# Designing a nanobody against a GST C-terminal domain

The target is a GST C-terminal domain-containing protein from Paracoccaceae, and the sequence here may be just one domain of it. The binding site spans helices and the loop between them, mixing charged and hydrophobic side chains.

Target sequence: MDARINFVLTELEAPLWMAARHSFVLPEDRRHPEIKPWLKDDFRDAGQRFTRLLDGAQFLAGDTFTIADIVAGHTIGWSIVAKFDPSDELKAYLRNLSDRPAWQRARAD

The binder is a 116-residue nanobody, numbered sequentially rather than by an antibody scheme.

Starting design: QVQLVESGGGLVQPRGSLRLSCAASGFTSDIYHMSWYRQAPGKEREMVSTIRILSGSTNYSDSVKGRFTISRDNAKNTVYLHMNSLKPEDTAVYYCNAIGMSGSPWGQGTQVTVSS

Computed backbone of the complex, before any changes:
Amino acid sequence: MDARINFVLTELEAPLWMAARHSFVLPEDRRHPEIKPWLKDDFRDAGQRFTRLLDGAQFLAGDTFTIADIVAGHTIGWSIVAKFDPSDELKAYLRNLSDRPAWQRARAD
Amino acid sequence: QVQLVESGGGLVQPRGSLRLSCAASGFTSDIYHMSWYRQAPGKEREMVSTIRILSGSTNYSDSVKGRFTISRDNAKNTVYLHMNSLKPEDTAVYYCNAIGMSGSPWGQGTQVTVSS
Repeated sequence: MDARINFVLTELEAPLWMAARHSFVLPEDRRHPEIKPWLKDDFRDAGQRFTRLLDGAQFLAGDTFTIADIVAGHTIGWSIVAKFDPSDELKAYLRNLSDRPAWQRARAD
Repeated sequence: QVQLVESGGGLVQPRGSLRLSCAASGFTSDIYHMSWYRQAPGKEREMVSTIRILSGSTNYSDSVKGRFTISRDNAKNTVYLHMNSLKPEDTAVYYCNAIGMSGSPWGQGTQVTVSS
């Protein structure tokens, strides 16, 4: 996986993991619930980097659907459930993936 | 565990500058964000600035925007708070906080006093 793609996907996913850790996974005495606004800002910033990296292409690798798009689509879907309010650009990218049979098969396992 | 040690506090005149340091040790690869908070006498602790360690993305409270800058040296596991144009209302104990997968430890704080 391209190092730039991997960095952006890691930065997109990390605030969702931090929110889960500090909301219900960690023992209560190790949580810092005040971080949620900053996590949403981090996700928004990572989403902007994602959109710039995509640069209008259909997939992260350009014209080819790859595992990177499966990871990205999962992460964006997670952000919706977690109420991180992903951008319209992220939602449009996810919608494009969701219509593909290969995406649907990958999600079914 | 992660341990945090703040330094660089002191007495400074209005419009002066200070640089605070927060050195992290222990399981530092766990750290996602490092942040500066402050607590003035009789007030609740408030966020001052935060930095996402890997990306370098920053955020600031409105009261310090344009005057304070947070920066990082990932090789030293250290963040800095560069404070310029200091005001008496910036007088507080400044705390470093690290946010990670294992928890959110705090340093013991460093006093900043801006003479009135």

Every structure and outcome here comes from computation, and none from measurement. Each design adds substitutions to the best design so far and is compared with it.

## The CDR loops and their footing

The first design combines Leu54→Arg in CDR2 with Gly100→Asp in CDR3, and the modelled interaction gets stronger. Leu54 only grazes the target's Phe7 and Glu11, whereas arginine forms a salt bridge with Glu11. Asp100 keeps glycine's backbone hydrogen bond to the target's His22. The new charge pair is a plausible cause, though neither substitution is tested alone. Both carry forward.

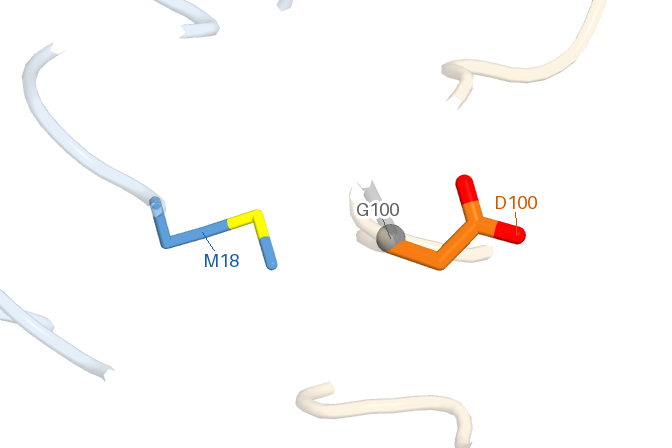
Gly100→Asp near the target's Met18, with the old side chain gray, the new one orange and target residues blue. Throughout, dashed lines are the polar contacts of just the one model drawn; the text follows the consensus of the predictions, so the two can differ.

Ser35→Arg in CDR1 with Met101→Ile in CDR3 is predicted to bind far worse. Ser35 has little contact with the target, but Met101 lies against its Met18 and Arg21 and hydrogen-bonds to Arg21 through the backbone. The variant has no reliable pose, so crowding by arginine or a poor fit of branched isoleucine can only be guessed at.

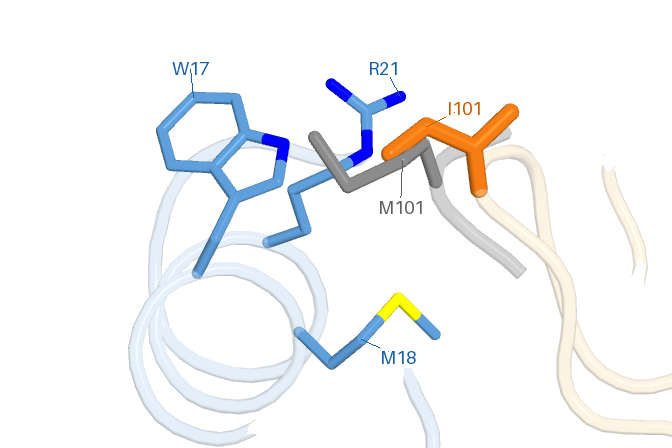
Met101→Ile beside the target's Trp17, Met18 and Arg21.

With Arg54→Tyr in CDR2 and Ser104→Asn in CDR3, the modelled interaction gets much weaker. Tyrosine cannot form a salt bridge with the target's Glu11, and asparagine may disturb Ser104's backbone hydrogen bond to the target's His32. No dependable pose emerges to separate these possibilities.

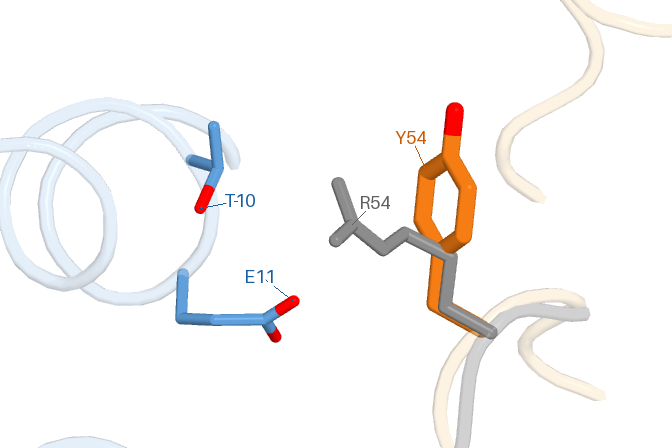
Arg54→Tyr laid onto the earlier design's pose, with the target's Thr10 and Glu11.

Ser102→Ile, alone in CDR3, makes predicted binding far worse. Serine merely brushes the target's Leu26 and Arg30, yet its replacement leaves the complex without a trustworthy pose. A branched, hydrophobic side chain may not suit this part of the loop.

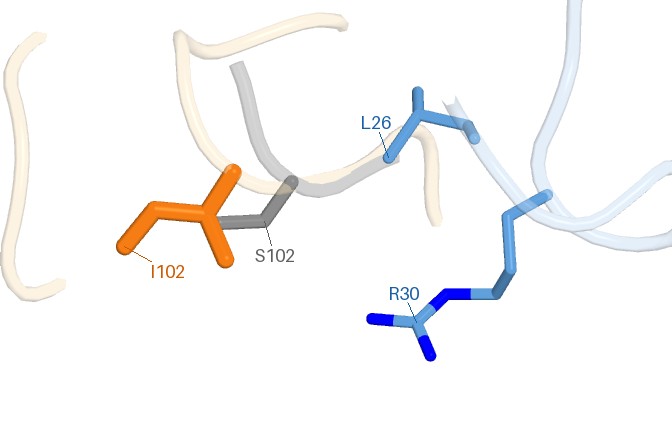
Ser102→Ile laid onto the earlier design's pose, with the target's Leu26 and Arg30.

Next come His33→Leu in CDR1 and Ser102→Leu, and the design is predicted to bind much worse. Leucine cannot supply the side-chain hydrogen bond that histidine offers the target's Asp42, and position 102 again turns hydrophobic. The pose is uncertain, and either change could be responsible.

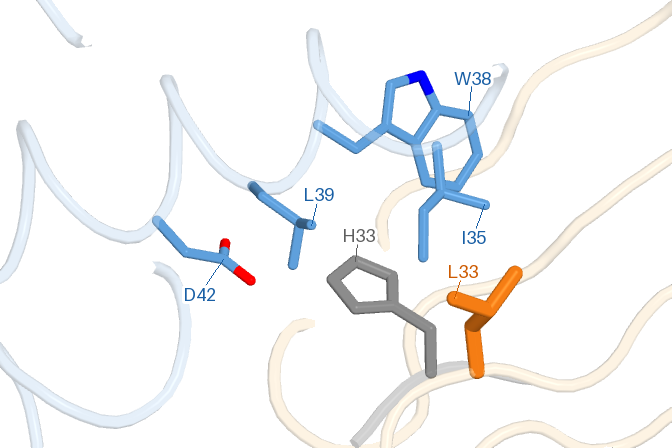
His33→Leu among the target's Ile35, Trp38, Leu39 and Asp42.

## CDR3, its neighbours and the target's loop

Gly103→Arg in CDR3 weakens the modelled interaction. Glycine's backbone hydrogen-bonds to the target's Arg30, while arginine finds no consistent partner. The loop may need glycine's flexibility to lie properly here.

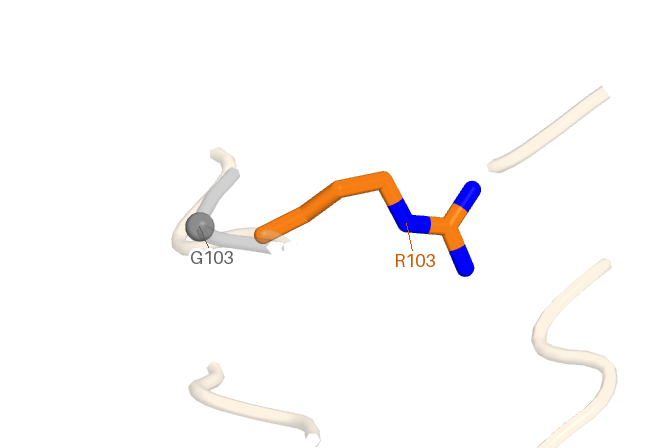
Gly103→Arg with the old binder laid onto the new pose, and no target residue close enough to draw.

A design pairing Arg54→Tyr with Gly103→Ala is predicted to bind worse. Tyr54 rests on the target's Phe7 instead of pairing with Glu11, and Ala103 touches the target's Arg30 without the backbone hydrogen bond. Both positions trade polar contacts for packing, apparently a poor exchange.

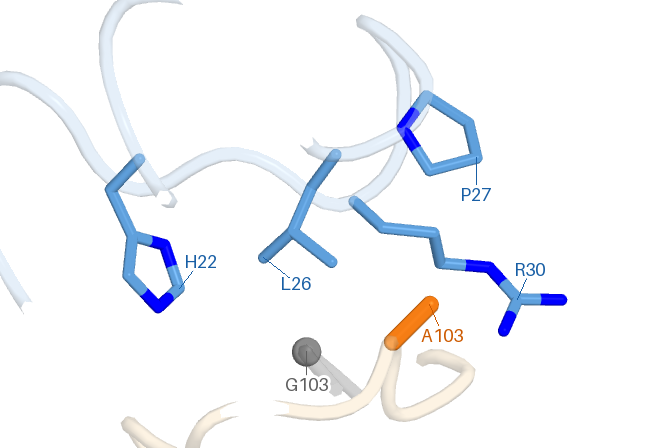
Gly103→Ala with the target's His22, Leu26, Pro27 and Arg30.

When Tyr32→Arg in CDR1 joins Ser102→Gln, the modelled interaction gets weaker. Tyrosine covers the target's Ala14 and Met18, but arginine keeps only Met18. Gln102 makes only glancing contact. The binder's Arg52 also shifts from the target's Glu11 to Asp42 and Asp45, so the disturbance reaches CDR2.

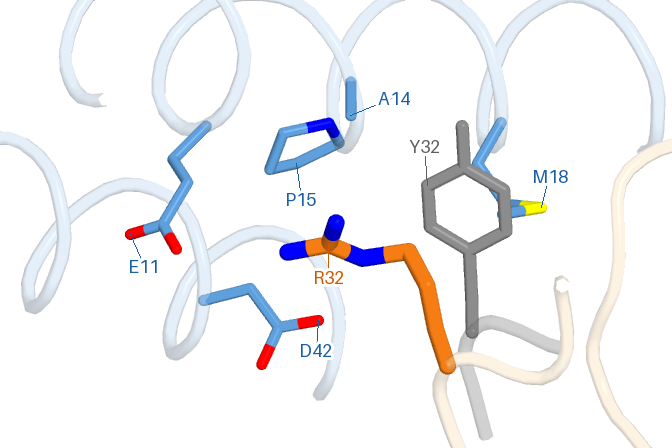
Tyr32→Arg with the target's Glu11, Ala14, Pro15, Met18 and Asp42.

His33→Arg together with Gly103→Val is predicted to bind far worse, and no convincing pose remains. The original residues hydrogen-bond to the target's Asp42 and Arg30, respectively. Arginine could pair with aspartate in principle, but it may be too long here, or valine may restrict the CDR3 backbone.

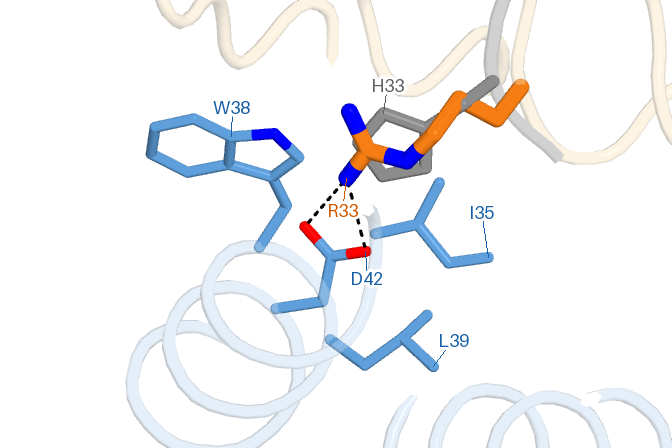
His33→Arg among the target's Ile35, Trp38, Leu39 and Asp42.

For Met101→Glu with Ser104→Asn, the modelled interaction is much weaker. Glutamate might seem to suit the target's Arg21, but it puts a charge where methionine packs against Met18. Position 104, beside the target's His32, changes too, and the lack of a reliable pose leaves the cause open.

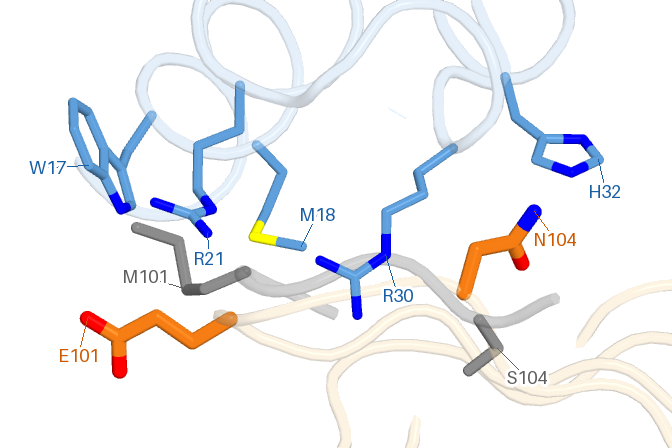
Met101→Glu and Ser104→Asn with the target's Trp17, Met18, Arg21, Arg30 and His32.

## The helical face around the target's Trp38

Asn59→Arg in CDR2 is predicted to bind better. Asparagine simply lies against the target's Trp38. Arginine keeps that packing, hydrogen-bonds to the Trp38 backbone and forms salt bridges with the target's Asp41 and Asp42. Its long chain and charged tip seem well matched to an aromatic ring bordered by acids. Gly103's hydrogen bond to the target's Arg30 disappears, so that bond is not indispensable. Arg59 carries forward.

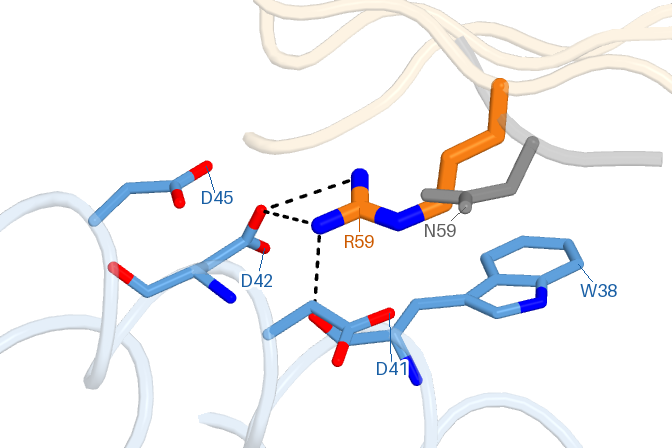
Asn59→Arg with the target's Trp38, Asp41, Asp42 and Asp45.

Ser55→Ala in CDR2 plus Ile99→Tyr in CDR3 greatly weakens the modelled interaction. Ser55 is peripheral, whereas Ile99 nestles among the target's His22, His32 and Ile35. Tyrosine may overfill that space, but this is an inference from a paired change with no dependable pose.

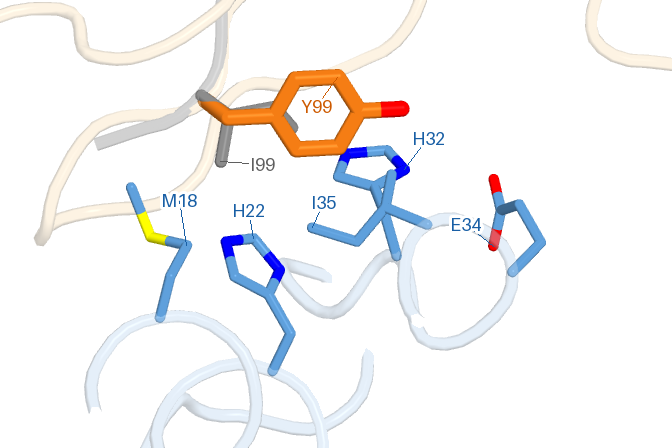
Ile99→Tyr among the target's Met18, His22, His32, Glu34 and Ile35.

With Tyr32→Leu and the CDR2 substitution Ser57→Thr, the nanobody is predicted to bind worse. In the best design so far, Tyr32 spans the target's Ala14, Met18, Leu39 and Asp42 and hydrogen-bonds to Asp42. Leucine reaches only Met18, suggesting that hydrophobicity alone cannot replace the ring and hydroxyl. Thr57 loses serine's faint contact with the target's Asp45.

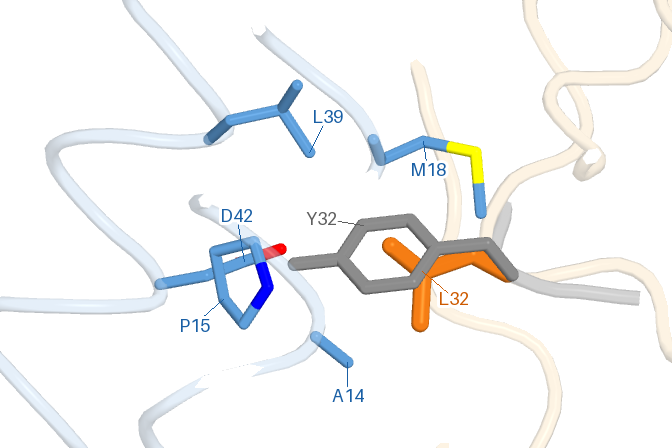
Tyr32→Leu with the target's Ala14, Pro15, Met18, Leu39 and Asp42.

The single CDR2 substitution Arg52→Tyr makes the modelled interaction much weaker. The salt bridge to the target's Glu11 gives way to packing on Asp42, and the binder's Arg54 slips off the target's Phe7. A neutral ring appears to be a poor substitute for a positive charge in these acidic surroundings.

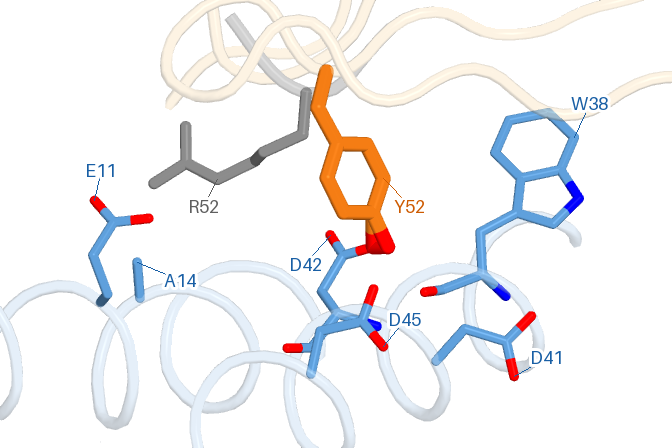
Arg52→Tyr with the target's Glu11, Ala14, Trp38, Asp41, Asp42 and Asp45.

Tyr32→Arg, now with Ser102→Met, is predicted to bind far worse. Arg32 keeps the target's Met18 and hydrogen-bonds to its Thr10 backbone, but gives up Ala14, Leu39 and Asp42. Met102 adds bulk without firmer contact. Both changes resemble earlier unfavorable ones, and their shares cannot be separated.

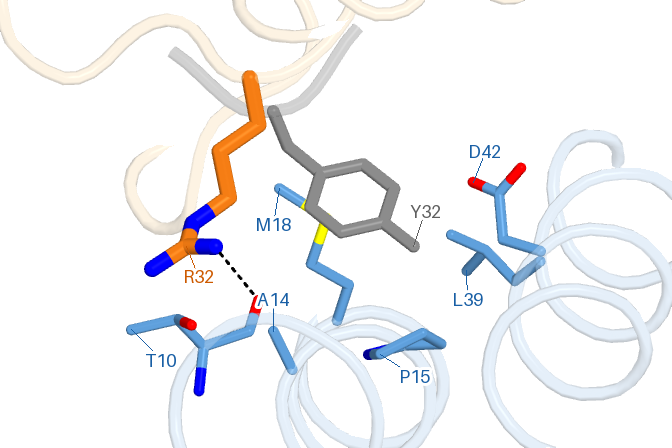
Tyr32→Arg with the target's Thr10, Ala14, Pro15, Met18, Leu39 and Asp42.

## The flanks at the target's Arg21 and Glu11

Combining Ser35→Asn with Ser102→Asp makes the modelled interaction stronger. Position 35 still hardly meets the target. Asp102, however, turns glancing contacts into a salt bridge with the target's Arg21 and a backbone hydrogen bond to its Arg30. A short acidic side chain plausibly suits these arginines, though Asn35 may contribute. Both substitutions carry forward.

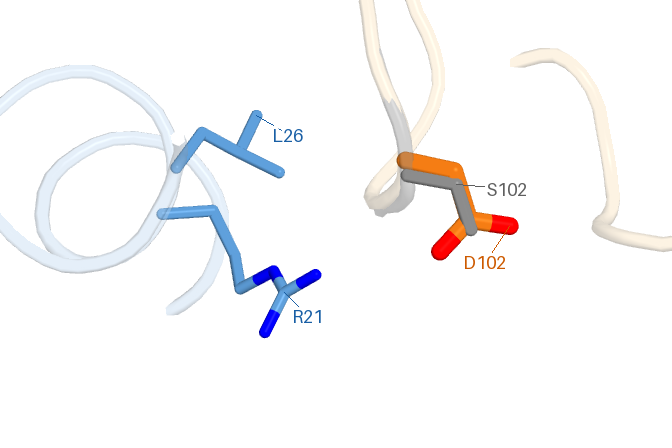
Ser102→Asp beside the target's Arg21 and Leu26.

Arg54→Phe with Ser104→Lys is predicted to bind worse. Phenylalanine keeps the target's Phe7 but loses Thr10 and Glu11. Lysine gives up serine's hydrogen bonds to the target's Arg30 and His32, and the binder's Asp102 loses its salt bridge. Both flanks loosen, so either substitution could account for the result.

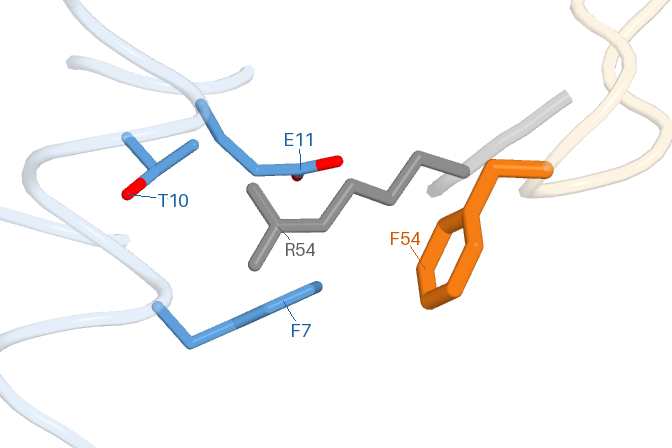
Arg54→Phe with the target's Phe7, Thr10 and Glu11.

Arg54→Lys and Asp102→Asn leave the modelled interaction about the same. Lysine packs against the target's Phe7 and Glu11 without a salt bridge, and asparagine only skims its Arg21, Leu26 and Arg30. The contacts do not explain why these losses cost so little, which cautions against treating either salt bridge as essential. The best design so far stands.

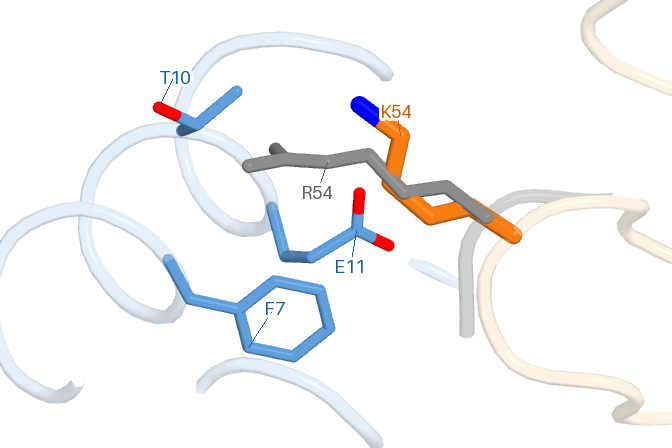
Arg54→Lys with the target's Phe7, Thr10 and Glu11.

With Thr50→Ala and Ser55→Thr, both in CDR2, predicted binding is essentially unchanged. Alanine still touches the target's Trp38, and threonine settles against its Glu11 and Arg49, while the binder's Tyr37 loses the target's Glu34. Gains and losses may cancel, and neither substitution is kept.

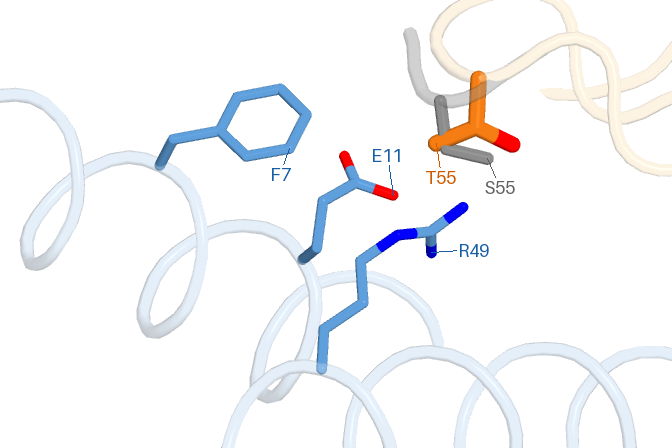
Ser55→Thr with the target's Phe7, Glu11 and Arg49.

## The whole interface

The best design overall carries Ser35→Asn, Leu54→Arg, Asn59→Arg, Gly100→Asp and Ser102→Asp. It is predicted to bind far better than the starting design, with moderate confidence in the modelled interface.

Final design: QVQLVESGGGLVQPRGSLRLSCAASGFTSDIYHMNWYRQAPGKEREMVSTIRIRSGSTRYSDSVKGRFTISRDNAKNTVYLHMNSLKPEDTAVYYCNAIDMDGSPWGQGTQVTVSS

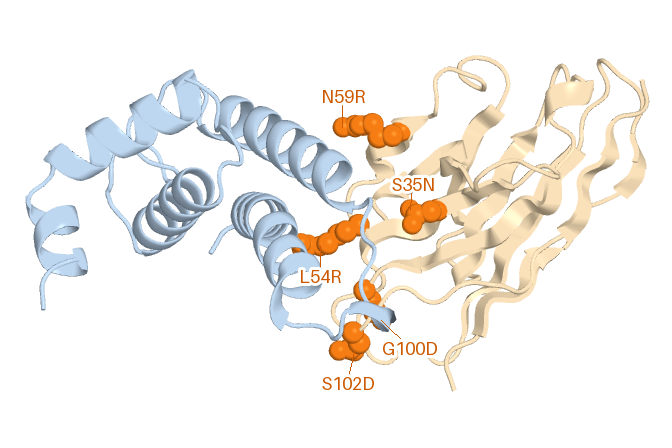
The final complex, with the target pale blue, the binder pale orange and side chains that differ from the start as orange spheres.

The predictions favor positive charge in CDR2, facing the target's acids: Arg52 and arginine or perhaps lysine at 54 near Glu11, and Arg59 across Trp38 toward Asp41 and Asp45. In CDR1 they favor keeping Tyr32 over the target's hydrophobic patch around Met18, with both Tyr32 and His33 hydrogen-bonding to the target's Asp42.

In CDR3 they favor a short, polar residue at 102, aspartate or possibly asparagine, and glycine at 103. Ile99, Met101 and Ser104 are best retained against the target's Met18, Arg21, His22 and His32, although they are only varied in pairs of substitutions. The choices to avoid, on these predictions, are aromatic rings at 52 or 54, hydrophobic or long side chains at 102, and added bulk at 103 or 104.